# Nanobody recognition of a DUF3247 family protein

The target is a DUF3247 family protein: MPKYAPHVYTEQAQIATLEHWVKLLDGQERVRIELDDGSMIAGTVAVRPTIQTYRDEQEREGSNGQLRIDHLDASQEPQWIWMDRIVAVHPMPLGAPQVMP

The starting binder is a nanobody, numbered sequentially along its chain: EVQLLESGGGEVQPGGSLRLSCAASGFTFSRSTMSWYRQAPGKQREWVSIILRDGTTLYAESVKGRFTISRDNAKNTLYLQMSSLRAEDTAVYYCARLGFPGGGGSSDSLPTYWGQGTLVTVKP

In silico complex, binder last:
């Protein structure tokens, strides 16, 4: 069964950007992620994301990835984010002061 | 409207250096992902380098270590410093404002704006 994503990417620059996010998110520590709508998400990355082949709703093939963020408040459900929404990743080692604005 | 104007191309000997510039207007330059592409005669356009909103730079393997992308947000100008030039670097170089990341679209759904190009010729 093909996997589906809202968007897919075939350009080398786009794929290189997605792979760069994978490298930054390949950490065992807290991250703060800026999204394309201006929002920020903070949490932990327990599972290293992967760039995979998807199809969009027009059946075009290309690359994207899904990122799972586990919230710092364990009572919240994990959040899944399409990686093409990421505009910045800020790794935050455990023990670093928490800055909220 | 969006305008991208490349300059700095020309003829150079193998092993030489050139600095390309791209003057940008019509959009918020400092918040944009900017890139360089190139197209040799008879070949497909290929990616050269990208500079992300946060200043991170990435390079195609073929130019890594020889080319440096940079930007001056105060002057709305993108640069490509090329050194150790080789015959295979001969191409028209294009400045681009990429519609990704942050746009959430496929390559077909978000506009990428291209400059007119500047020719770099590395003599054999």
């Amino acid at each position: 069964m093909p996997k589906y994503a809202p968007h897919v990417y075939t350009e080398q620059a786009q794929i290189a950007t997605l792979e760069h996010w994978v490298k930054l998110l390949d950490g065992q520590e807290r991250v703060r992620i800026e999204l394309d709508d201006g929002s920020m998400i903070a949490g932990t990355v327990a599972v290293r994301p992967t760039i995979q082949t998807y199809r969009d709703e027009q059946e075009r093939e290309g690359s994207n990835g899904q990122l799972r963020i586990d919230h710092l408040d364990a009572s919240q459900e994990p959040q899944w984010i399409w990686m093409d929404r990421i505009v910045a990743v800020h790794p935050m080692p455990l023990g670093a002061p928490q800055v909220m604005p | 409207e969006v305008q991208l104007l490349e300059s700095g191309g020309g003829e150079v000997q193998p092993g030489g250096s050139l600095r390309l510039s791209c003057a940008a207007s019509g959009f918020t330059f400092s918040r944009s992902t900017m890139s360089w592409y190139r197209q040799a005669p008879g070949k497909q356009r290929e990616w050269v380098s990208i500079i992300l909103r946060d200043g991170t730079t990435l390079y195609a393997e073929s130019v890594k270590g020889r080319f440096t992308i940079s930007r001056d947000n105060a002057k709305n100008t993108l640069y490509l410093q090329m050194s150790s030039l080789r015959a295979e670097d001969t191409a028209v170089y294009y400045c681009a404002r990429l519609g990704f990341p942050g746009g959430g679209g496929s390559s077909d759904s978000l506009p990428t704006y291209w400059g007119q190009g500047t020719l770099v010729t590395v003599k054999p």

All structures and binding outcomes here come from computation, and none has been measured.

## The CDR3 loop

The first swap is S106F, at a binder serine that only grazes target H7 and R60. With this swap, the predicted interaction is essentially undisturbed, and the starting design remains the running best. F106 rests against target Q14 and T17 while binder F100 loses T17, so one contact may simply replace another.

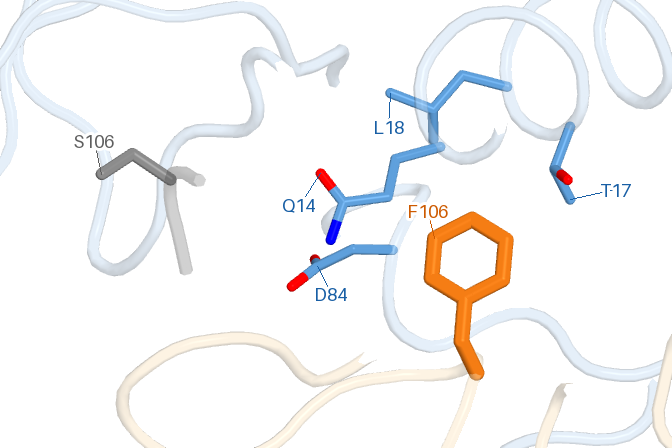
S106F near target Q14 and T17, with the old side chain gray, the new one orange and target residues blue. Here and below, any dashes link polar atoms that lie close in one sampled model; the discussion ignores those that don't recur across predictions.

S106D gives the same lightly engaged serine position a negative charge. Once it is introduced, the modelled interaction strengthens, and this variant becomes the running best. D106 has no stable target partner, so direct contacts do not explain the gain; a longer-range attraction to target R60 is one possibility.

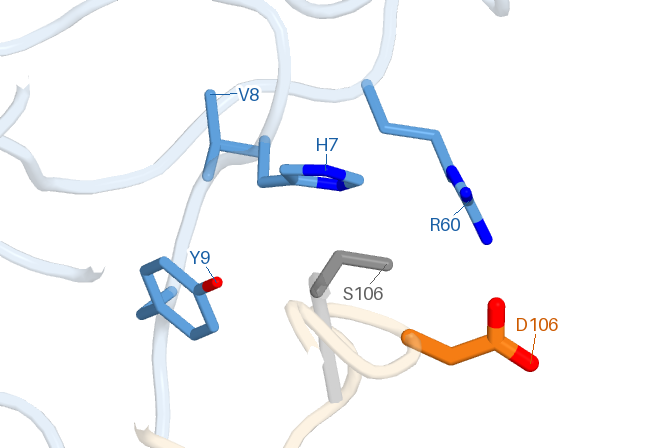
S106D with target H7, V8, Y9 and R60.

## CDR2 and the target helix

L58Y puts a larger, aromatic residue where a binder leucine lies against target A16 and H20. Taken on its own, it is predicted to disfavor binding strongly and is dropped. The variant has no reliable modelled placement, perhaps because the ring cannot fit against the helix as leucine does.

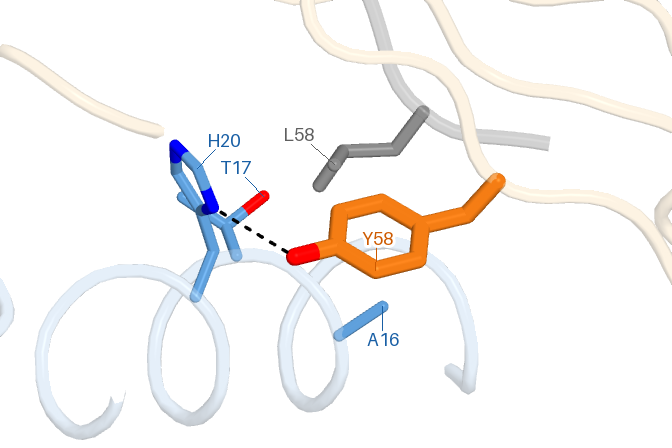
L58Y with target A16, T17 and H20.

I50G/L52V shrinks two binder side chains: I50, which meets target A13, and L52, which meets T17 and W21. This variant is expected to bind much worse and is set aside. Its bound arrangement is uncertain. Lost hydrophobic contact is a likely cause, though the pair cannot show each swap's share.

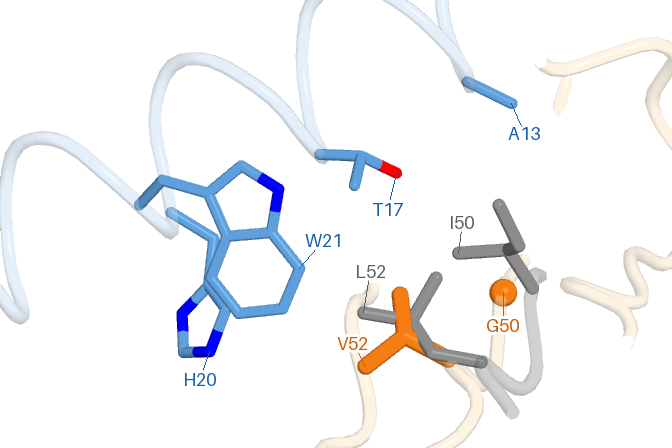
I50G/L52V with target A13, T17, H20 and W21.

## The CDR3 aspartates

D108Q neutralizes a binder aspartate that forms a salt bridge with target R60 in the starting design but has no lasting contact in the running best. The sequence containing it is predicted to bind about as tightly and is not adopted. Q108 also lacks a partner, suggesting that this charge now matters little.

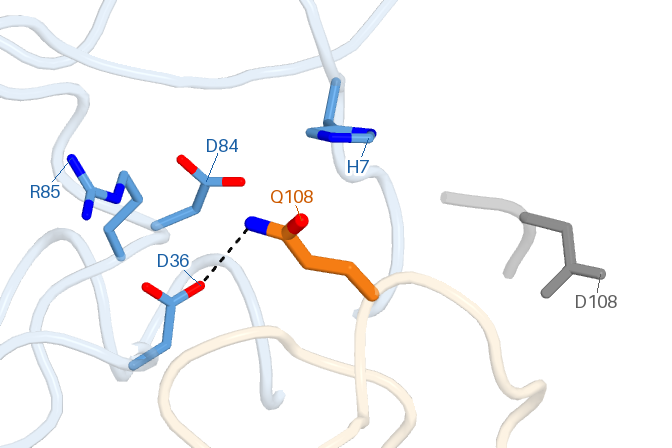
D108Q with target H7, D36, D84 and R85.

D106G removes the binder's acquired aspartate, which makes no persistent target contact. Due to this swap, the computed interaction is undermined, so D106 stays. G106 brushes target D36, and binder R53 gains a salt bridge to target E34. These contacts do not explain the decline, which may reflect lost charge or a looser loop.

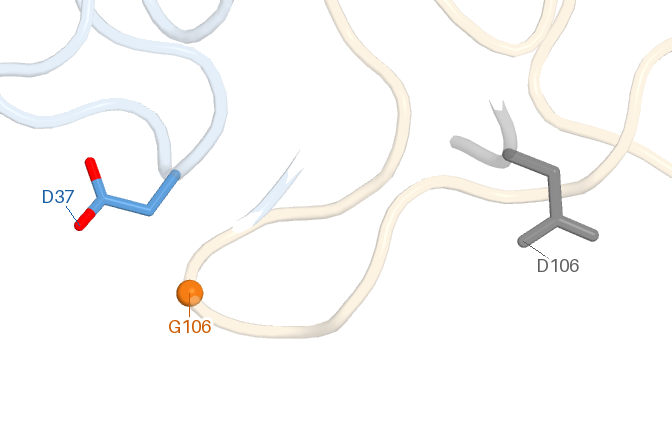
D106G with target D37.

## CDR1 and the neighboring CDR3

T33Y replaces a CDR1 threonine that has no regular contact with the target. Once the tyrosine is introduced, the predicted interaction strengthens, and Y33 joins the running best. It forms a hydrogen bond to the backbone of target I86, probably because the ring carries its hydroxyl farther than threonine can.

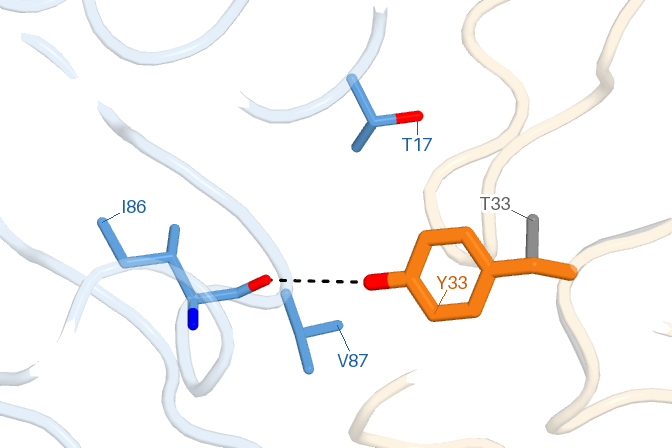
T33Y with target T17, I86 and V87.

L98P/G103S alters two CDR3 residues: L98, which leans on target A13, and G103, which has no fixed partner. Taken together, the swaps appear to favor binding in the prediction, and both are carried forward. P98 only skims target Q14, and S103 remains unengaged. Binder T112, however, now lies against target E11 and hydrogen-bonds to it, while binder Y37 loses its bond to E11. Both swaps restrict backbone freedom and may reposition the loop, but neither can be credited alone.

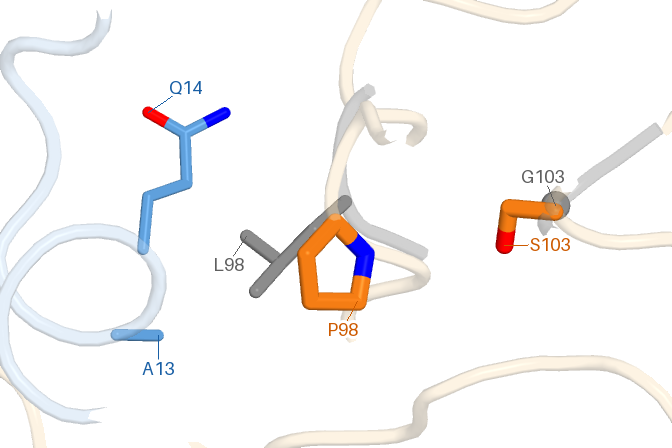
L98P/G103S with target A13 and Q14.

R31N/Y33L changes binder R31, in slight contact with target D36, and Y33, bonded to the target I86 backbone. This variant is predicted to bind far worse and is rejected. The binder shifts: N31 finds no partner, L33 settles on target T17, and binder P101 leaves target D36. Leucine's inability to supply the hydrogen bond may contribute, although R31N could also matter.

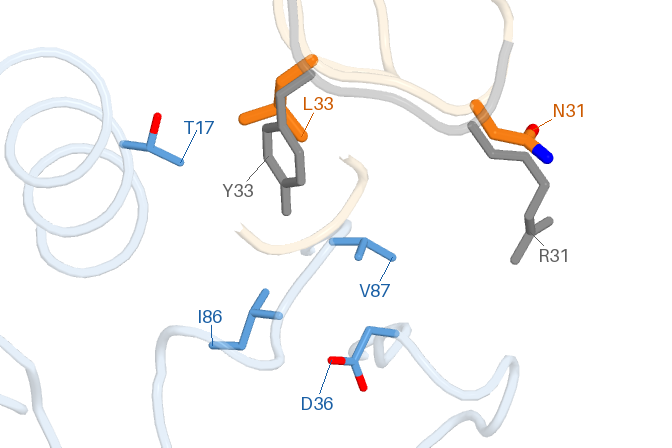
R31N/Y33L with target T17, D36, I86 and V87.

## CDR2 between helix and strand

R53E reverses the charge of a binder arginine lying against V87 in a target strand. The sequence containing it is expected to bind much more loosely, so R53 is retained. No dependable complex emerges. Glutamate may cover the valine poorly, or be repelled by nearby target E34 and D36.

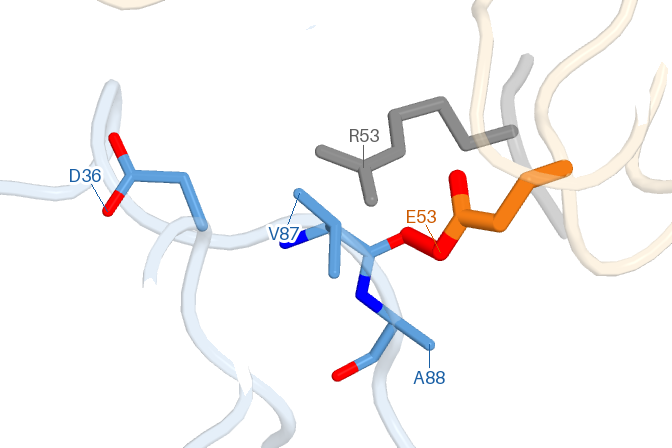
R53E with target D36, V87 and A88.

L52V, now alone, shortens the binder leucine that contacts target T17, H20 and W21. Due to this swap, the modelled interaction is severely undermined, and L52 stays. Valine scarcely reaches T17 and W21, although binder Y33 gains contact with T17. Leucine's reach seems essential, and its loss may also account for much of the I50G/L52V result.

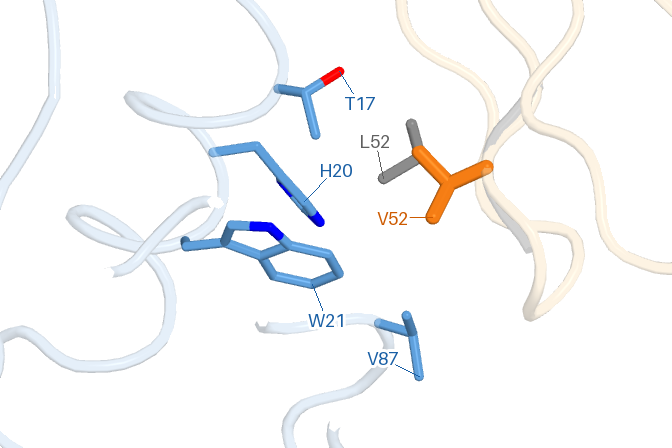
L52V with target T17, H20 and W21.

T56R places a long, charged side chain where a binder threonine sits against target H20. Taken on its own, it is computed to disfavor binding and is not kept. R56 makes only glancing contact with target H20, W21, L24 and V89, while binder D108 gains contact with target H7. Several light touches apparently do not replace one snug fit.

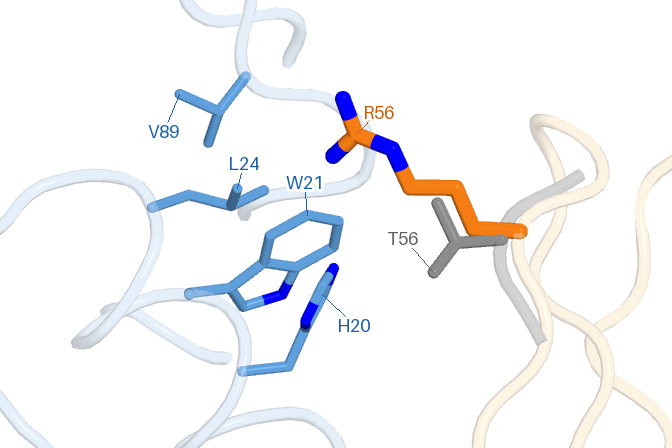
T56R with target H20, W21, L24 and V89.

## The CDR3 base and the target's N-terminal loop

L110Q/T112D changes binder L110, which rests on target H7, and T112, the hydrogen-bond partner of target E11. The variant is predicted to bind much worse and is discarded. Q110 lies against E11, while D112 has no stable contact. Binder F100 gains target L18, but binder Y37 loses its packing and hydrogen bond with target A13. Either swap could be responsible.

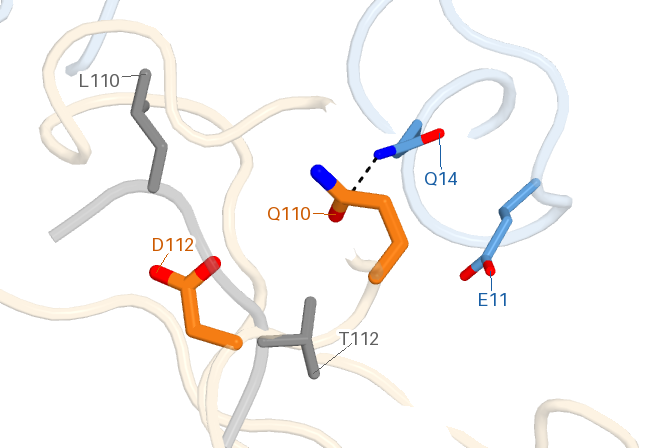
L110Q/T112D with target E11 and Q14.

T112K offers target E11 a positive charge in place of the binder threonine bonded to it. This sequence is expected to bind far more loosely, leaving the running best unchanged. K112 makes no lasting contact, and the binder framework loses Y37's hold on target A13 and W47's backbone hydrogen bond to target Q12. New contacts from binder R53, F100 and P101 to target E34, L18 and Y9, respectively, seemingly cannot compensate.

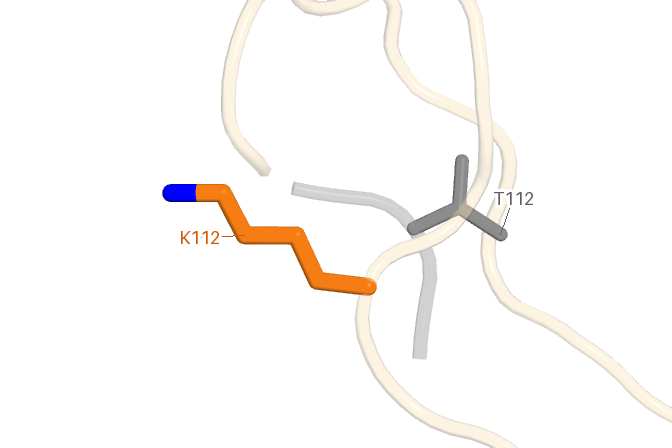
Close-up of T112K on the binder.

T112D alone exchanges the same threonine, bonded to target E11, for an acid. Due to this swap, the predicted interaction is badly undermined, so T112 stays. D112 is unengaged, and binder Y37 regains its hydrogen bond to E11. Repulsion may contribute, but since lysine also fares poorly, the likelier shared cause is the loss of threonine's close fit and hydrogen bond. This swap could suffice to explain the L110Q/T112D result.

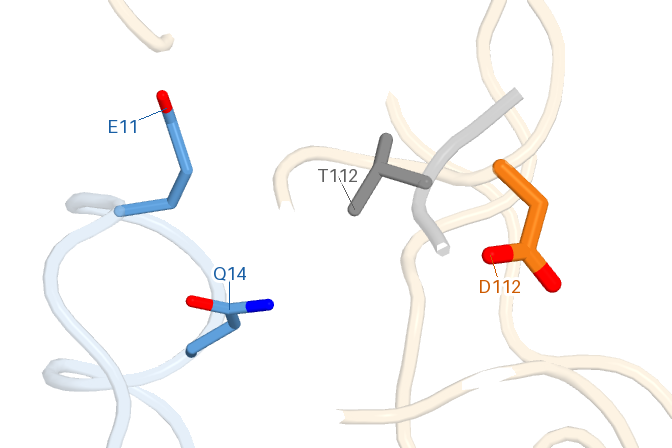
T112D with target E11 and Q14.

## Position 58 and the other loops

Y33V/L58S shrinks binder Y33, bonded to the target I86 backbone, and L58, which lies on target H20. Once both swaps are introduced, the computed interaction weakens sharply, and neither is kept. The binder cannot be placed with confidence. Both contacts are plausibly lost, but their separate costs are unknown.

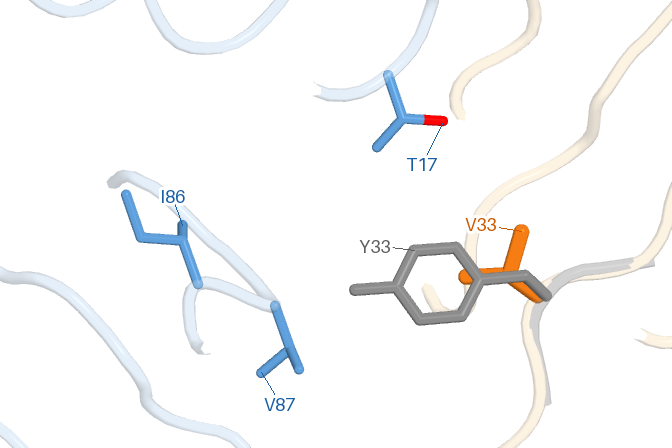
Y33V, laid onto the earlier pose, with target T17, I86 and V87.

L58Y/L110P replaces the binder leucines that meet target H20 and H7, respectively. Taken together, the swaps are predicted to disfavor binding heavily and are dropped. There is no trustworthy pose to inspect. L58Y is damaging alone in an earlier background, so the proline's role remains unresolved.

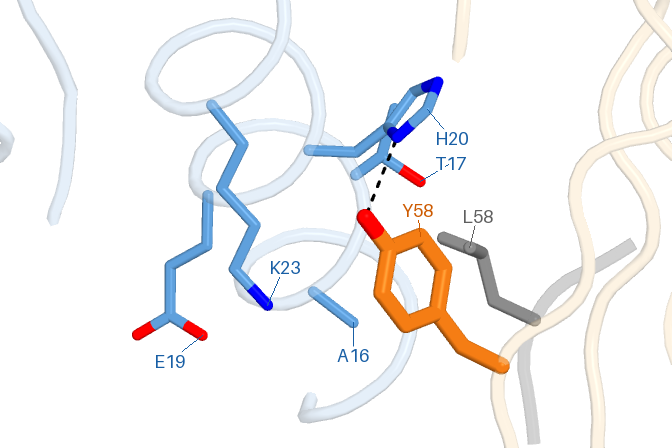
L58Y with target A16, T17, E19, H20 and K23.

## The whole interface

The best design carries T33Y/L98P/G103S/S106D and is predicted to bind far better than the start, with a confidently modelled interface.

Its sequence is: EVQLLESGGGEVQPGGSLRLSCAASGFTFSRSYMSWYRQAPGKQREWVSIILRDGTTLYAESVKGRFTISRDNAKNTLYLQMSSLRAEDTAVYYCARPGFPGSGGDSDSLPTYWGQGTLVTVKP

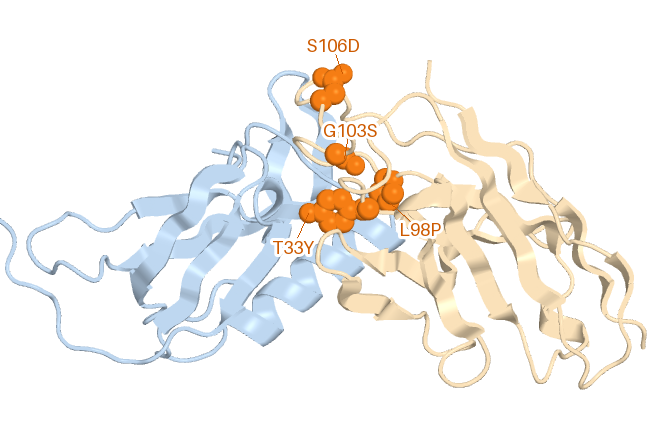
The final complex, with the target pale blue, the binder pale orange and side chains that differ from the start as orange spheres.

Along the target helix from Q12 to W21, the predictions favor closely fitted, uncharged side chains: leucine at binder positions 52 and 58, and a compact threonine at 56. Binder Y37, W47, I50, G99 and F100 also engage this helix, while P101 meets target D36 and D84 and L110 meets target H7, although none of these is varied alone.

Around that core, the predictions favor binder Y33 reaching the target I86 backbone, R53 lying on V87, and T112 hydrogen-bonding to E11. They also favor D106 and the P98/S103 pair in CDR3, whose benefits appear indirect. They argue against shortening position 52, placing tyrosine at 58 or arginine at 56, making 53 acidic, or putting either charge at 112.